The target was phosphoribosylformylglycinamidine synthase subunit PurS, from bacteria.

Target sequence: MARVVVDVMPKPEILDPQGQAVAKALPRLGFEGVTSVRQGKRFELEVDDAVDDATLAKIAETFLANPVIEDWVVRRVEP

Starting nanobody, numbered sequentially along the chain: QVQLQESGGGLVQAGGSLRLSCAASGTFFSVGYTGWYRQAPGKERELVAGIKSSGSTNYADSVKGRFTISRDNAKNTVYLQMNSLKPEDTAVYYCAVLLGSSPTYKNALAYWGQGTQVTVSS

A model of the two together, with the target as the first chain:
């Protein structure tokens, strides 16, 4: 078994209302110097060792991300 | 897991053309970002051209209008057509595939080929 992480973020050109809301709230909470916030999703997968990188990339593109509005990256978490 | 094999390098006179090929195992090119990189002696490796799974392409300013990246999904191969070659283009050219949709992710895994030498004589 192996641990795989998939990070999914809105594409830079796509509006991220939740990140914008956080960025606007921070000064009112006393936090200065944060000029932008972008929010995404992290998926943590436990996969059989036989699952190859092409399959992981397909899972990310077709099921974990909306490829029209989001970018994805797959990482294997190992020393 | 992913094996990449570059071909098509060689010695060419300035003004000439070469076509590099990068073949991969499986159907990997249809989902990830693929890029051609080059490294000249004493310089850092730089992105030359890339192609996203969508087919969108990008180029380094130094090669725009001279180099074209393309993909043939049926052959699972990505090409770099290099025209109007200059001595400054001399480098080892590497094909790389990211486990990601975009090169902007700093921590994306990349698989690299062994490289192919391109030498442009004046």
């Amino acid at each position: 078994m192996a641990r795989v992480v998939v990070d999914v973020m809105p594409k830079p050109e796509i509006l991220d209302p939740q990140g914008q809301a956080v960025a606007k709230a921070l000064p009112r909470l006393g936090f200065e110097g944060v000029t932008s916030v972008r929010q995404g999703k992290r998926f943590e997968l436990e996969v059989d060792d036989a699952v190859d990188d092409a399959t992981l990339a397909k899972i990310a593109e077709t099921f974990l991300a909306n490829p029209v509005i989001e970018d994805w990256v797959v990482r294997r978490v190992e020393p | 897991q992913v094996q990449l094999q570059e071909s098509g390098g060689g010695l060419v006179q300035a003004g000439g053309s070469l076509r590099l090929s990068c073949a991969a195992s499986g159907t990997f090119f249809s989902v990830g970002y693929t890029g051609w990189y080059r490294q000249a002696p004493g310089k850092e490796r730089e992105l030359v051209a890339g192609i996203k799974s969508s087919g969108s392409t990008n180029y380094a300013d130094s090669v725009k209008g001279r180099f074209t990246i393309s993909r043939d999904n049926a052959k699972n191969t990505v090409y770099l057509q290099m025209n109007s070659l200059k001595p400054e283009d001399t480098a080892v050219y590497y094909c790389a595939v990211l486990l990601g949709s975009s090169p902007t992710y700093k921590n994306a895994l990349a698989y690299w080929g062994q490289g192919t030498q391109v030498t442009v004589s004046s």

All structures and outcomes here were computational predictions rather than measurements.

## Candidate 1

Mutating S to L at position 53 and N to Y at position 107 yielded a binder predicted to grip less firmly than its parent, the starting nanobody. Binder S53 had hydrogen-bonded to target E61, while N107 in CDR3 lay against target R75. Leucine cannot make that bond, but the candidate had no reliable pose, and neither mutation could be blamed individually.

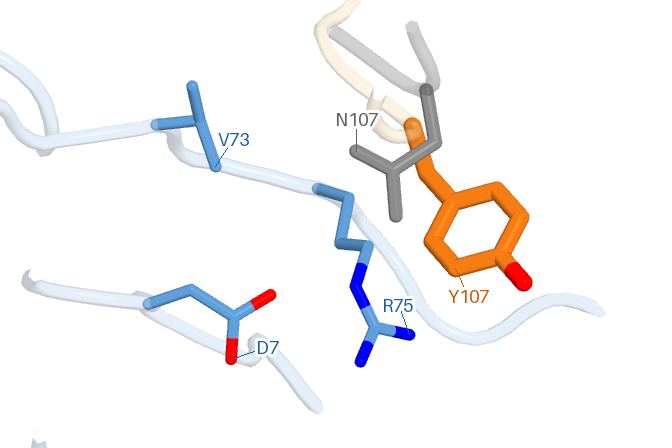
N to Y at position 107 near target D7, V73 and R75, with the old side chain gray, the new one orange and the target blue. The close-ups each come from a single predicted structure, whose polar contacts are dashed; only those that persist from model to model count as bonds in the text.

## Candidate 2

After F to D at position 28, in CDR1, predicted affinity held. The ring had rested on target helix residues D53 and A54, whereas aspartate only grazed target K58. Binder Q1 also lost its contacts with target D52 and D53, suggesting that this patch contributed little.

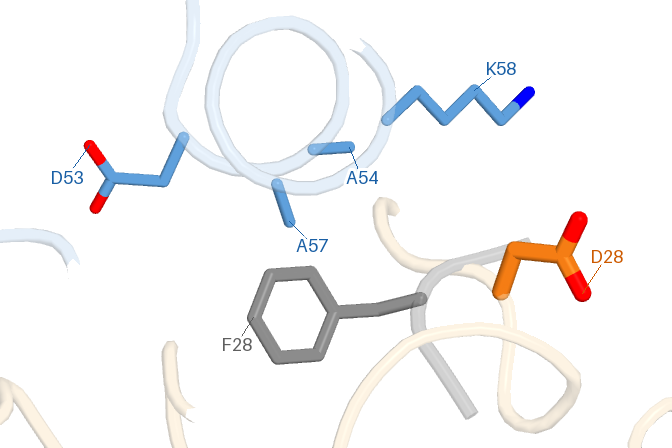
F to D at position 28, with target D53, A54 and K58.

## Candidate 3

The combination of Y to D at position 105 and N to R at position 107 was computed to be inconsequential. Tyrosine had covered target M9, D71, W72 and V73 and hydrogen-bonded to the D71 backbone; aspartate kept only V73. Arginine formed a salt bridge with target D7, though beside the like-charged R75, and binder L109 gained a backbone bond to target V74. Gains and losses may have cancelled.

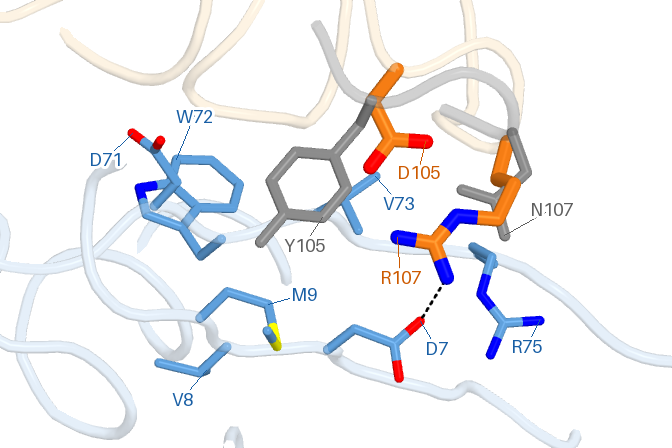
Y to D at position 105 and N to R at position 107, with target D7, M9, V73 and R75.

## Candidate 4

Changing S to A at position 101 weakened the predicted grip. This CDR3 serine had hydrogen-bonded to target D71 and the W72 backbone. Alanine lacks the hydroxyl, and no dependable pose emerged, so that small polar group probably helped anchor the loop.

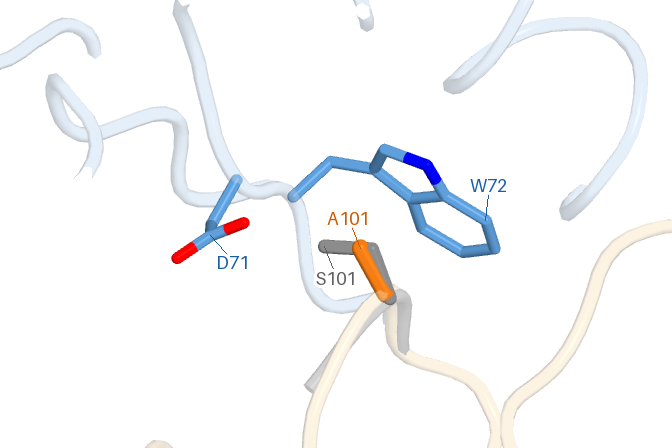
S to A at position 101, with target D71 and W72.

## Candidate 5

As a result of L to G at position 99, predicted affinity decreased. Leucine had leaned on target D53 while its backbone hydrogen-bonded to target V74. The candidate's placement was uncertain, but glycine removes the side chain and loosens the backbone, either of which could undermine pairing with a strand.

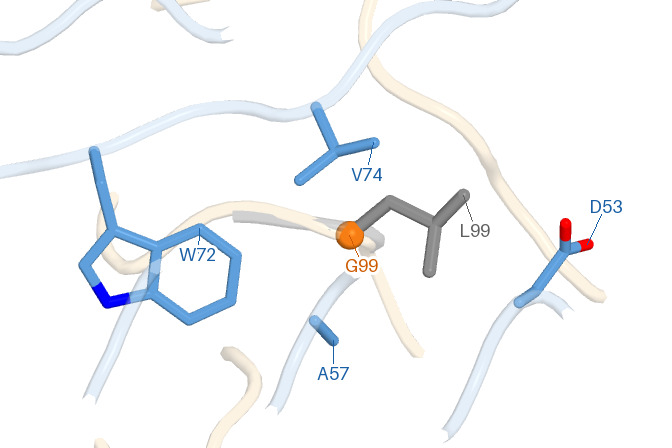
L to G at position 99, with target D53 and V74.

## Candidate 6

Together, F to M at position 28 and G to H at position 100 were predicted to be detrimental. Glycine had just brushed target W72 and V73, and no reliable pose survived. Since position 28 had tolerated aspartate, crowding by histidine was the likelier, though unproven, cause.

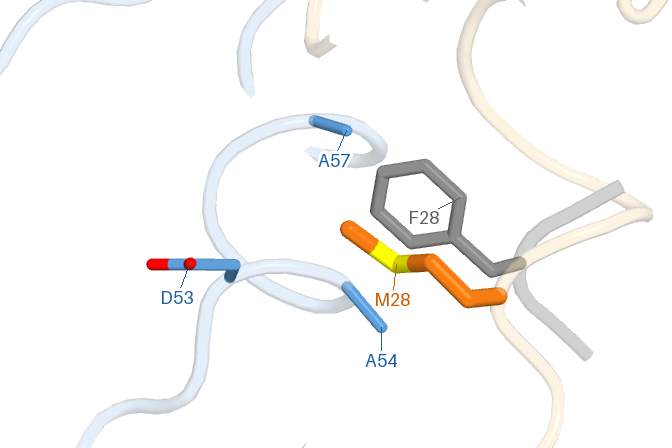
F to M at position 28, with target D53, A54 and A57.

## Candidate 7

Mutating V to F at position 31 gave a binder predicted to grip about as firmly as the parent. This CDR1 valine had sat against target A57 and E61. The larger ring could not be placed with confidence, which left the tie doubtful and unexplained.

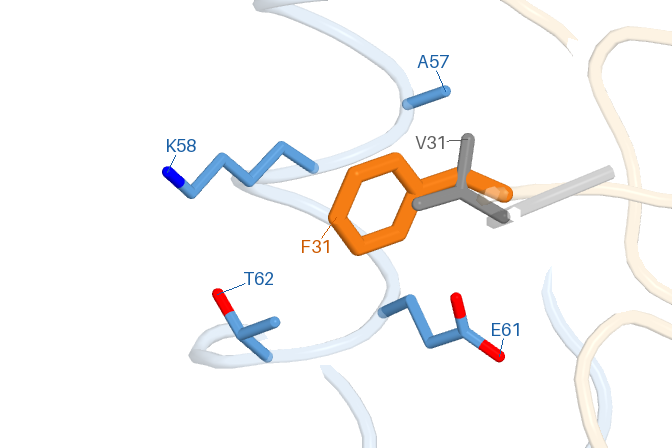
V to F at position 31, with target A57 and E61.

## Candidate 8

With V to P at position 31, G to Y at position 100 and Y to E at position 105, predicted affinity fell. These mutations altered contacts with both the target's helix and its strand, and no trustworthy pose remained. Proline's rigidity, tyrosine's bulk or glutamate's charge near target D71 could each have contributed.

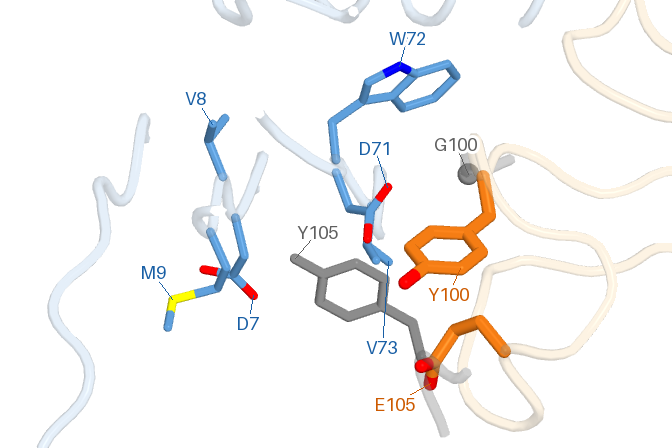
Y to E at position 105 and G to Y at position 100, with target M9, D71, W72 and V73.

## Candidate 9

The computed verdict on L to R at position 99, G to K at position 100 and S to G at position 101 was unfavorable. This stretch had run along target W72 to V74. It now carried two long, charged side chains and lacked the serine hydroxyl, but without a credible pose the causes could not be separated.

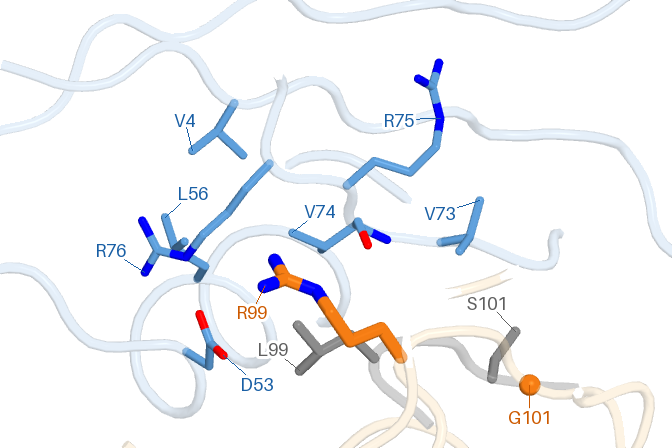
L to R at position 99 and S to G at position 101, laid onto the parent's pose near target D53 and V74.

## Candidate 10

Changing G to D at position 100 loosened the predicted grip and left the pose unresolved. Glycine had lain close to target W72 and V73, where a carboxylate might have been shielded from water without a charged partner.

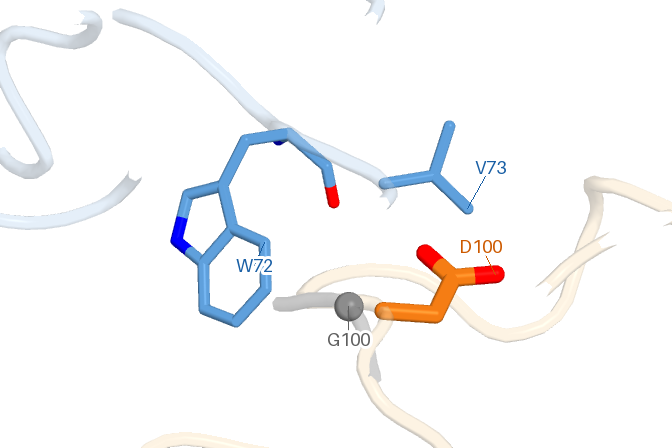
G to D at position 100, with target W72 and V73.

## Candidate 11

Following N to W at position 107, predicted affinity stayed about level. Asparagine had touched target R75, but tryptophan found no consistent contact, and binder L109 slipped off target R76. Position 107 therefore looked peripheral.

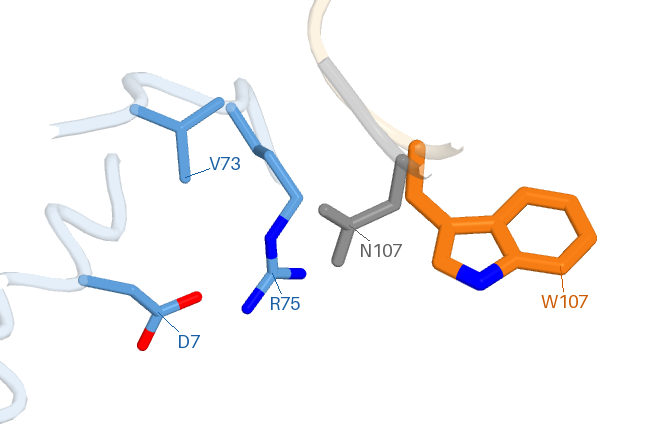
N to W at position 107, with target D7, V73 and R75.

## Candidate 12

Pairing G to S at position 100 with L to I at position 109 was predicted to be beneficial. Serine turned glycine's glancing contact into a hydrogen bond to the target W72 backbone and packing against V73. Leucine had touched only target R76; isoleucine lay along V74, R75 and R76 and made a backbone bond to V74. Either may have tightened the pairing with the strand, and both were carried forward in the new parent.

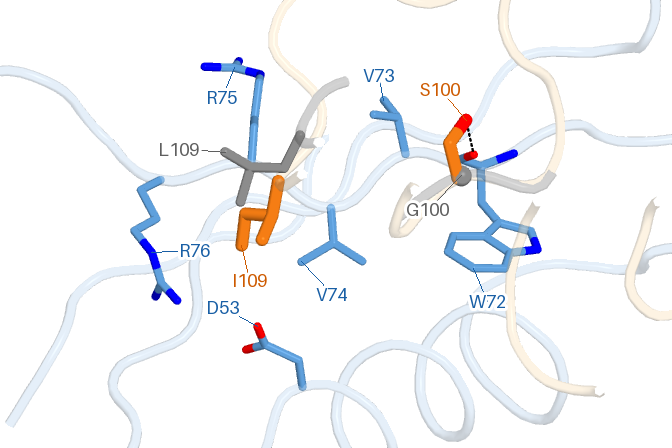
L to I at position 109 and G to S at position 100, with target W72 through R76.

## Candidate 13

Mutating S to V at position 53 and Y to F at position 111 yielded a weaker predicted grip. Each removed a hydroxyl and its hydrogen bond: valine scarcely reached target E61, and phenylalanine merely rested against target D53. At least one of these acids apparently preferred a polar partner.

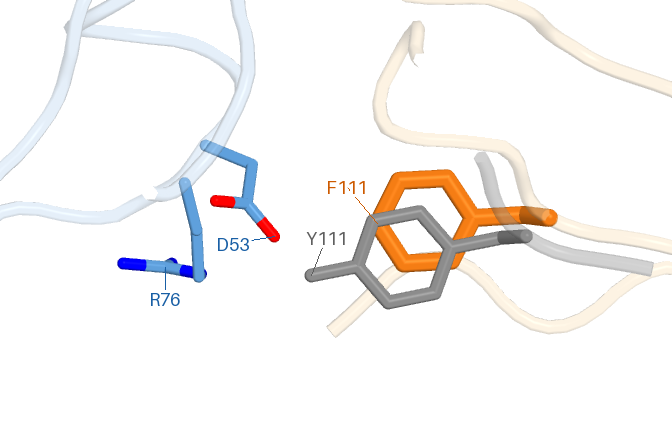
Y to F at position 111, with target D53 and R76.

## Candidate 14

With S to T at position 53 and L to H at position 99, predicted affinity dropped. Threonine kept a hydroxyl that might serve target E61, while histidine put a polar ring where leucine had contacted target D53 and V74. That seemed the harsher change, but no reliable pose was available to check.

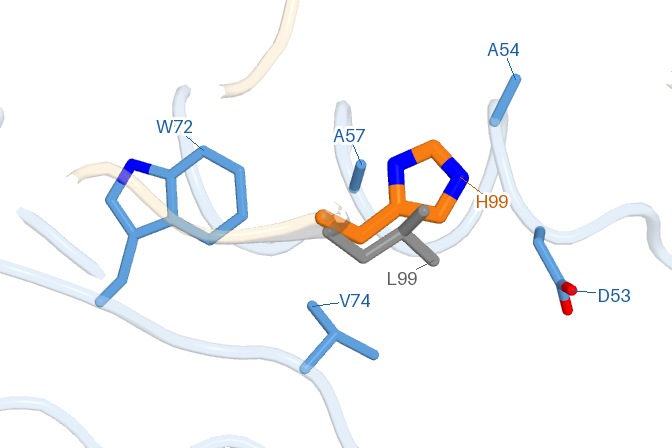
L to H at position 99, with target D53, A57 and V74.

## Candidate 15

Combining L to W at position 99 with S to Y at position 101 was computed to be strongly detrimental. The original residues had both bonded to the target strand, at V74 and W72. No convincing pose was found, plausibly because large rings could not fit so close to it.

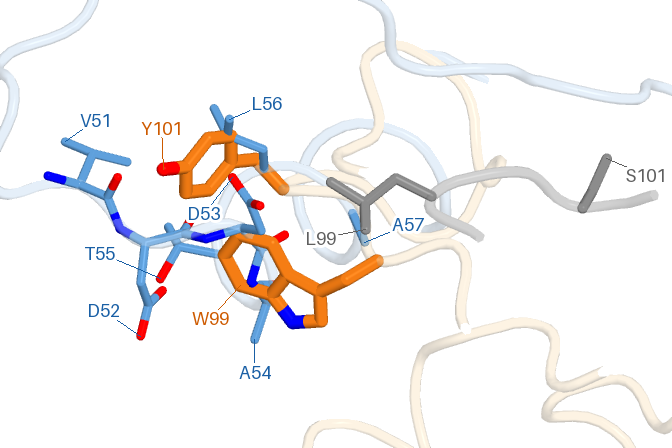
S to Y at position 101 and L to W at position 99, laid onto the parent's pose near target D53, A54 and A57.

## Candidate 16

Changing Y to R at position 111 produced a firmer predicted grip. A hydrogen bond to target D53 became a salt bridge, which apparently outweighed the nearby positive charge of target R76. Binder N107 also regained contact with target R75. This candidate became the parent.

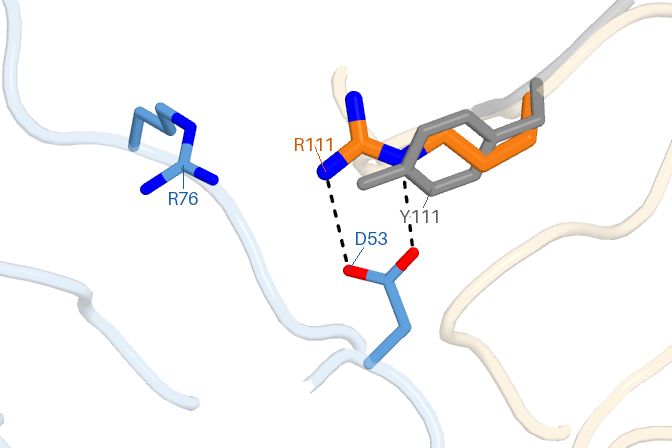
Y to R at position 111, with target D53 and R76.

## Candidate 17

After L to V at position 99, T to R at position 104 and Y to F at position 105, predicted affinity rose sharply. Valine, whose branched shape suits strands, kept leucine's contacts and added target A57. Threonine had made no stable contact, whereas arginine formed a salt bridge with target D71, hydrogen-bonded to the P10 backbone and lay against P12. Phenylalanine covered target M9 and W72 as well as D71 and V73, which the parent's tyrosine had touched. None was tested alone, and all three passed into the new parent.

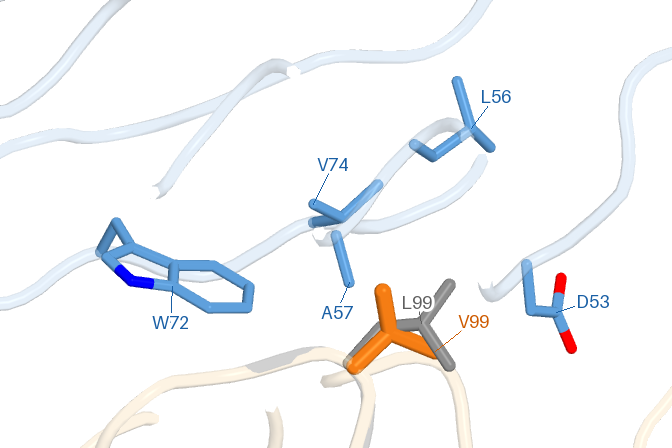
L to V at position 99, with target D53, A57 and V74.

## Candidate 18

The predicted effect of S to R at position 100 was severely detrimental. Serine had fitted against target V73 and bonded to the W72 backbone; arginine gave no reliable pose. Together with the aspartate result, this suggested room for only a small, uncharged residue.

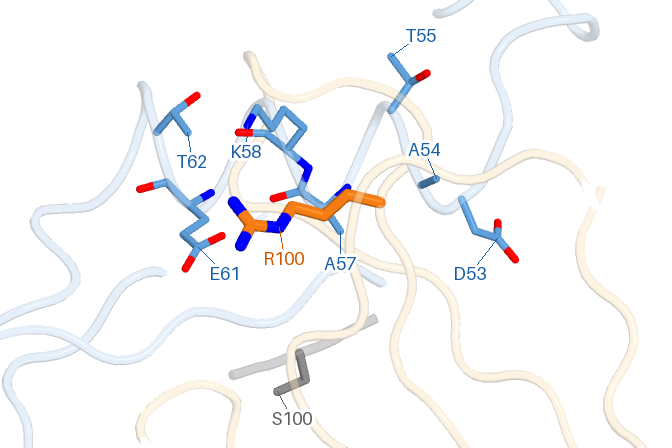
S to R at position 100, laid onto the parent's pose near target D53, A57 and E61.

## Candidate 19

Mutating F to M at position 105 reduced the predicted grip. Methionine touched the same target residues and also D7, but binder R104 lost its bond to the target P10 backbone and its packing on D71. The rigid ring may have helped position that neighbor.

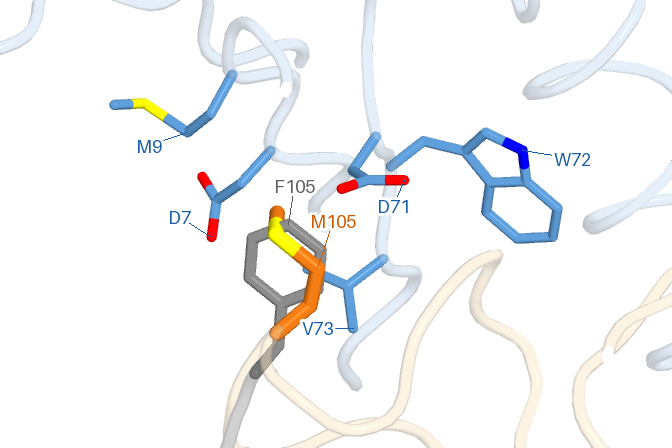
F to M at position 105, with target D7, M9, D71 and V73.

## What the predictions favored

Candidate 17 was the best design, predicted to bind far better than the starting nanobody, with a confidently modelled interface.

Final sequence: QVQLQESGGGLVQAGGSLRLSCAASGTFFSVGYTGWYRQAPGKERELVAGIKSSGSTNYADSVKGRFTISRDNAKNTVYLQMNSLKPEDTAVYYCAVLVSSSPRFKNAIARWGQGTQVTVSS

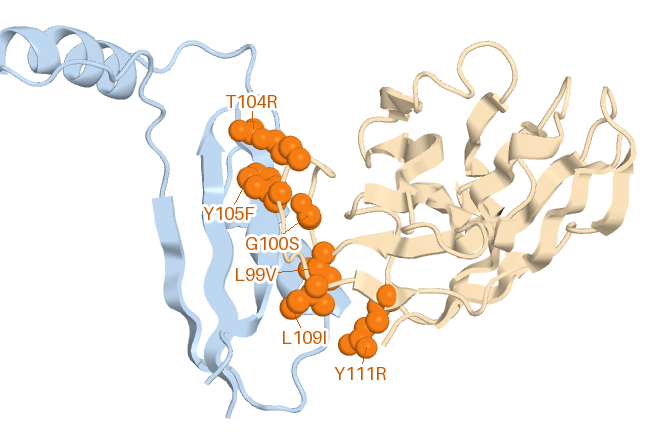
The whole final complex, with the target pale blue, the binder pale orange and mutated side chains as orange spheres.

The predictions favored a CDR3 fitted closely along the target strand from D71 to R76, with backbone bonds from binder positions 99, 101 and 109. The preferred side chains were branched and nonpolar at 99 and 109, serine at 100 and 101, and phenylalanine at 105. Arginines at 104 and 111 complemented target D71 and D53. Of the retained mutations, only the one at 111 was tested alone.

Binder positions 28 and 107 appeared more forgiving, while every candidate that replaced binder S53 fared worse, always alongside another mutation. The predictions argued against bulky or charged residues at 99 to 101, glycine at 99, loss of the hydroxyl at 101, and methionine in place of the ring at 105.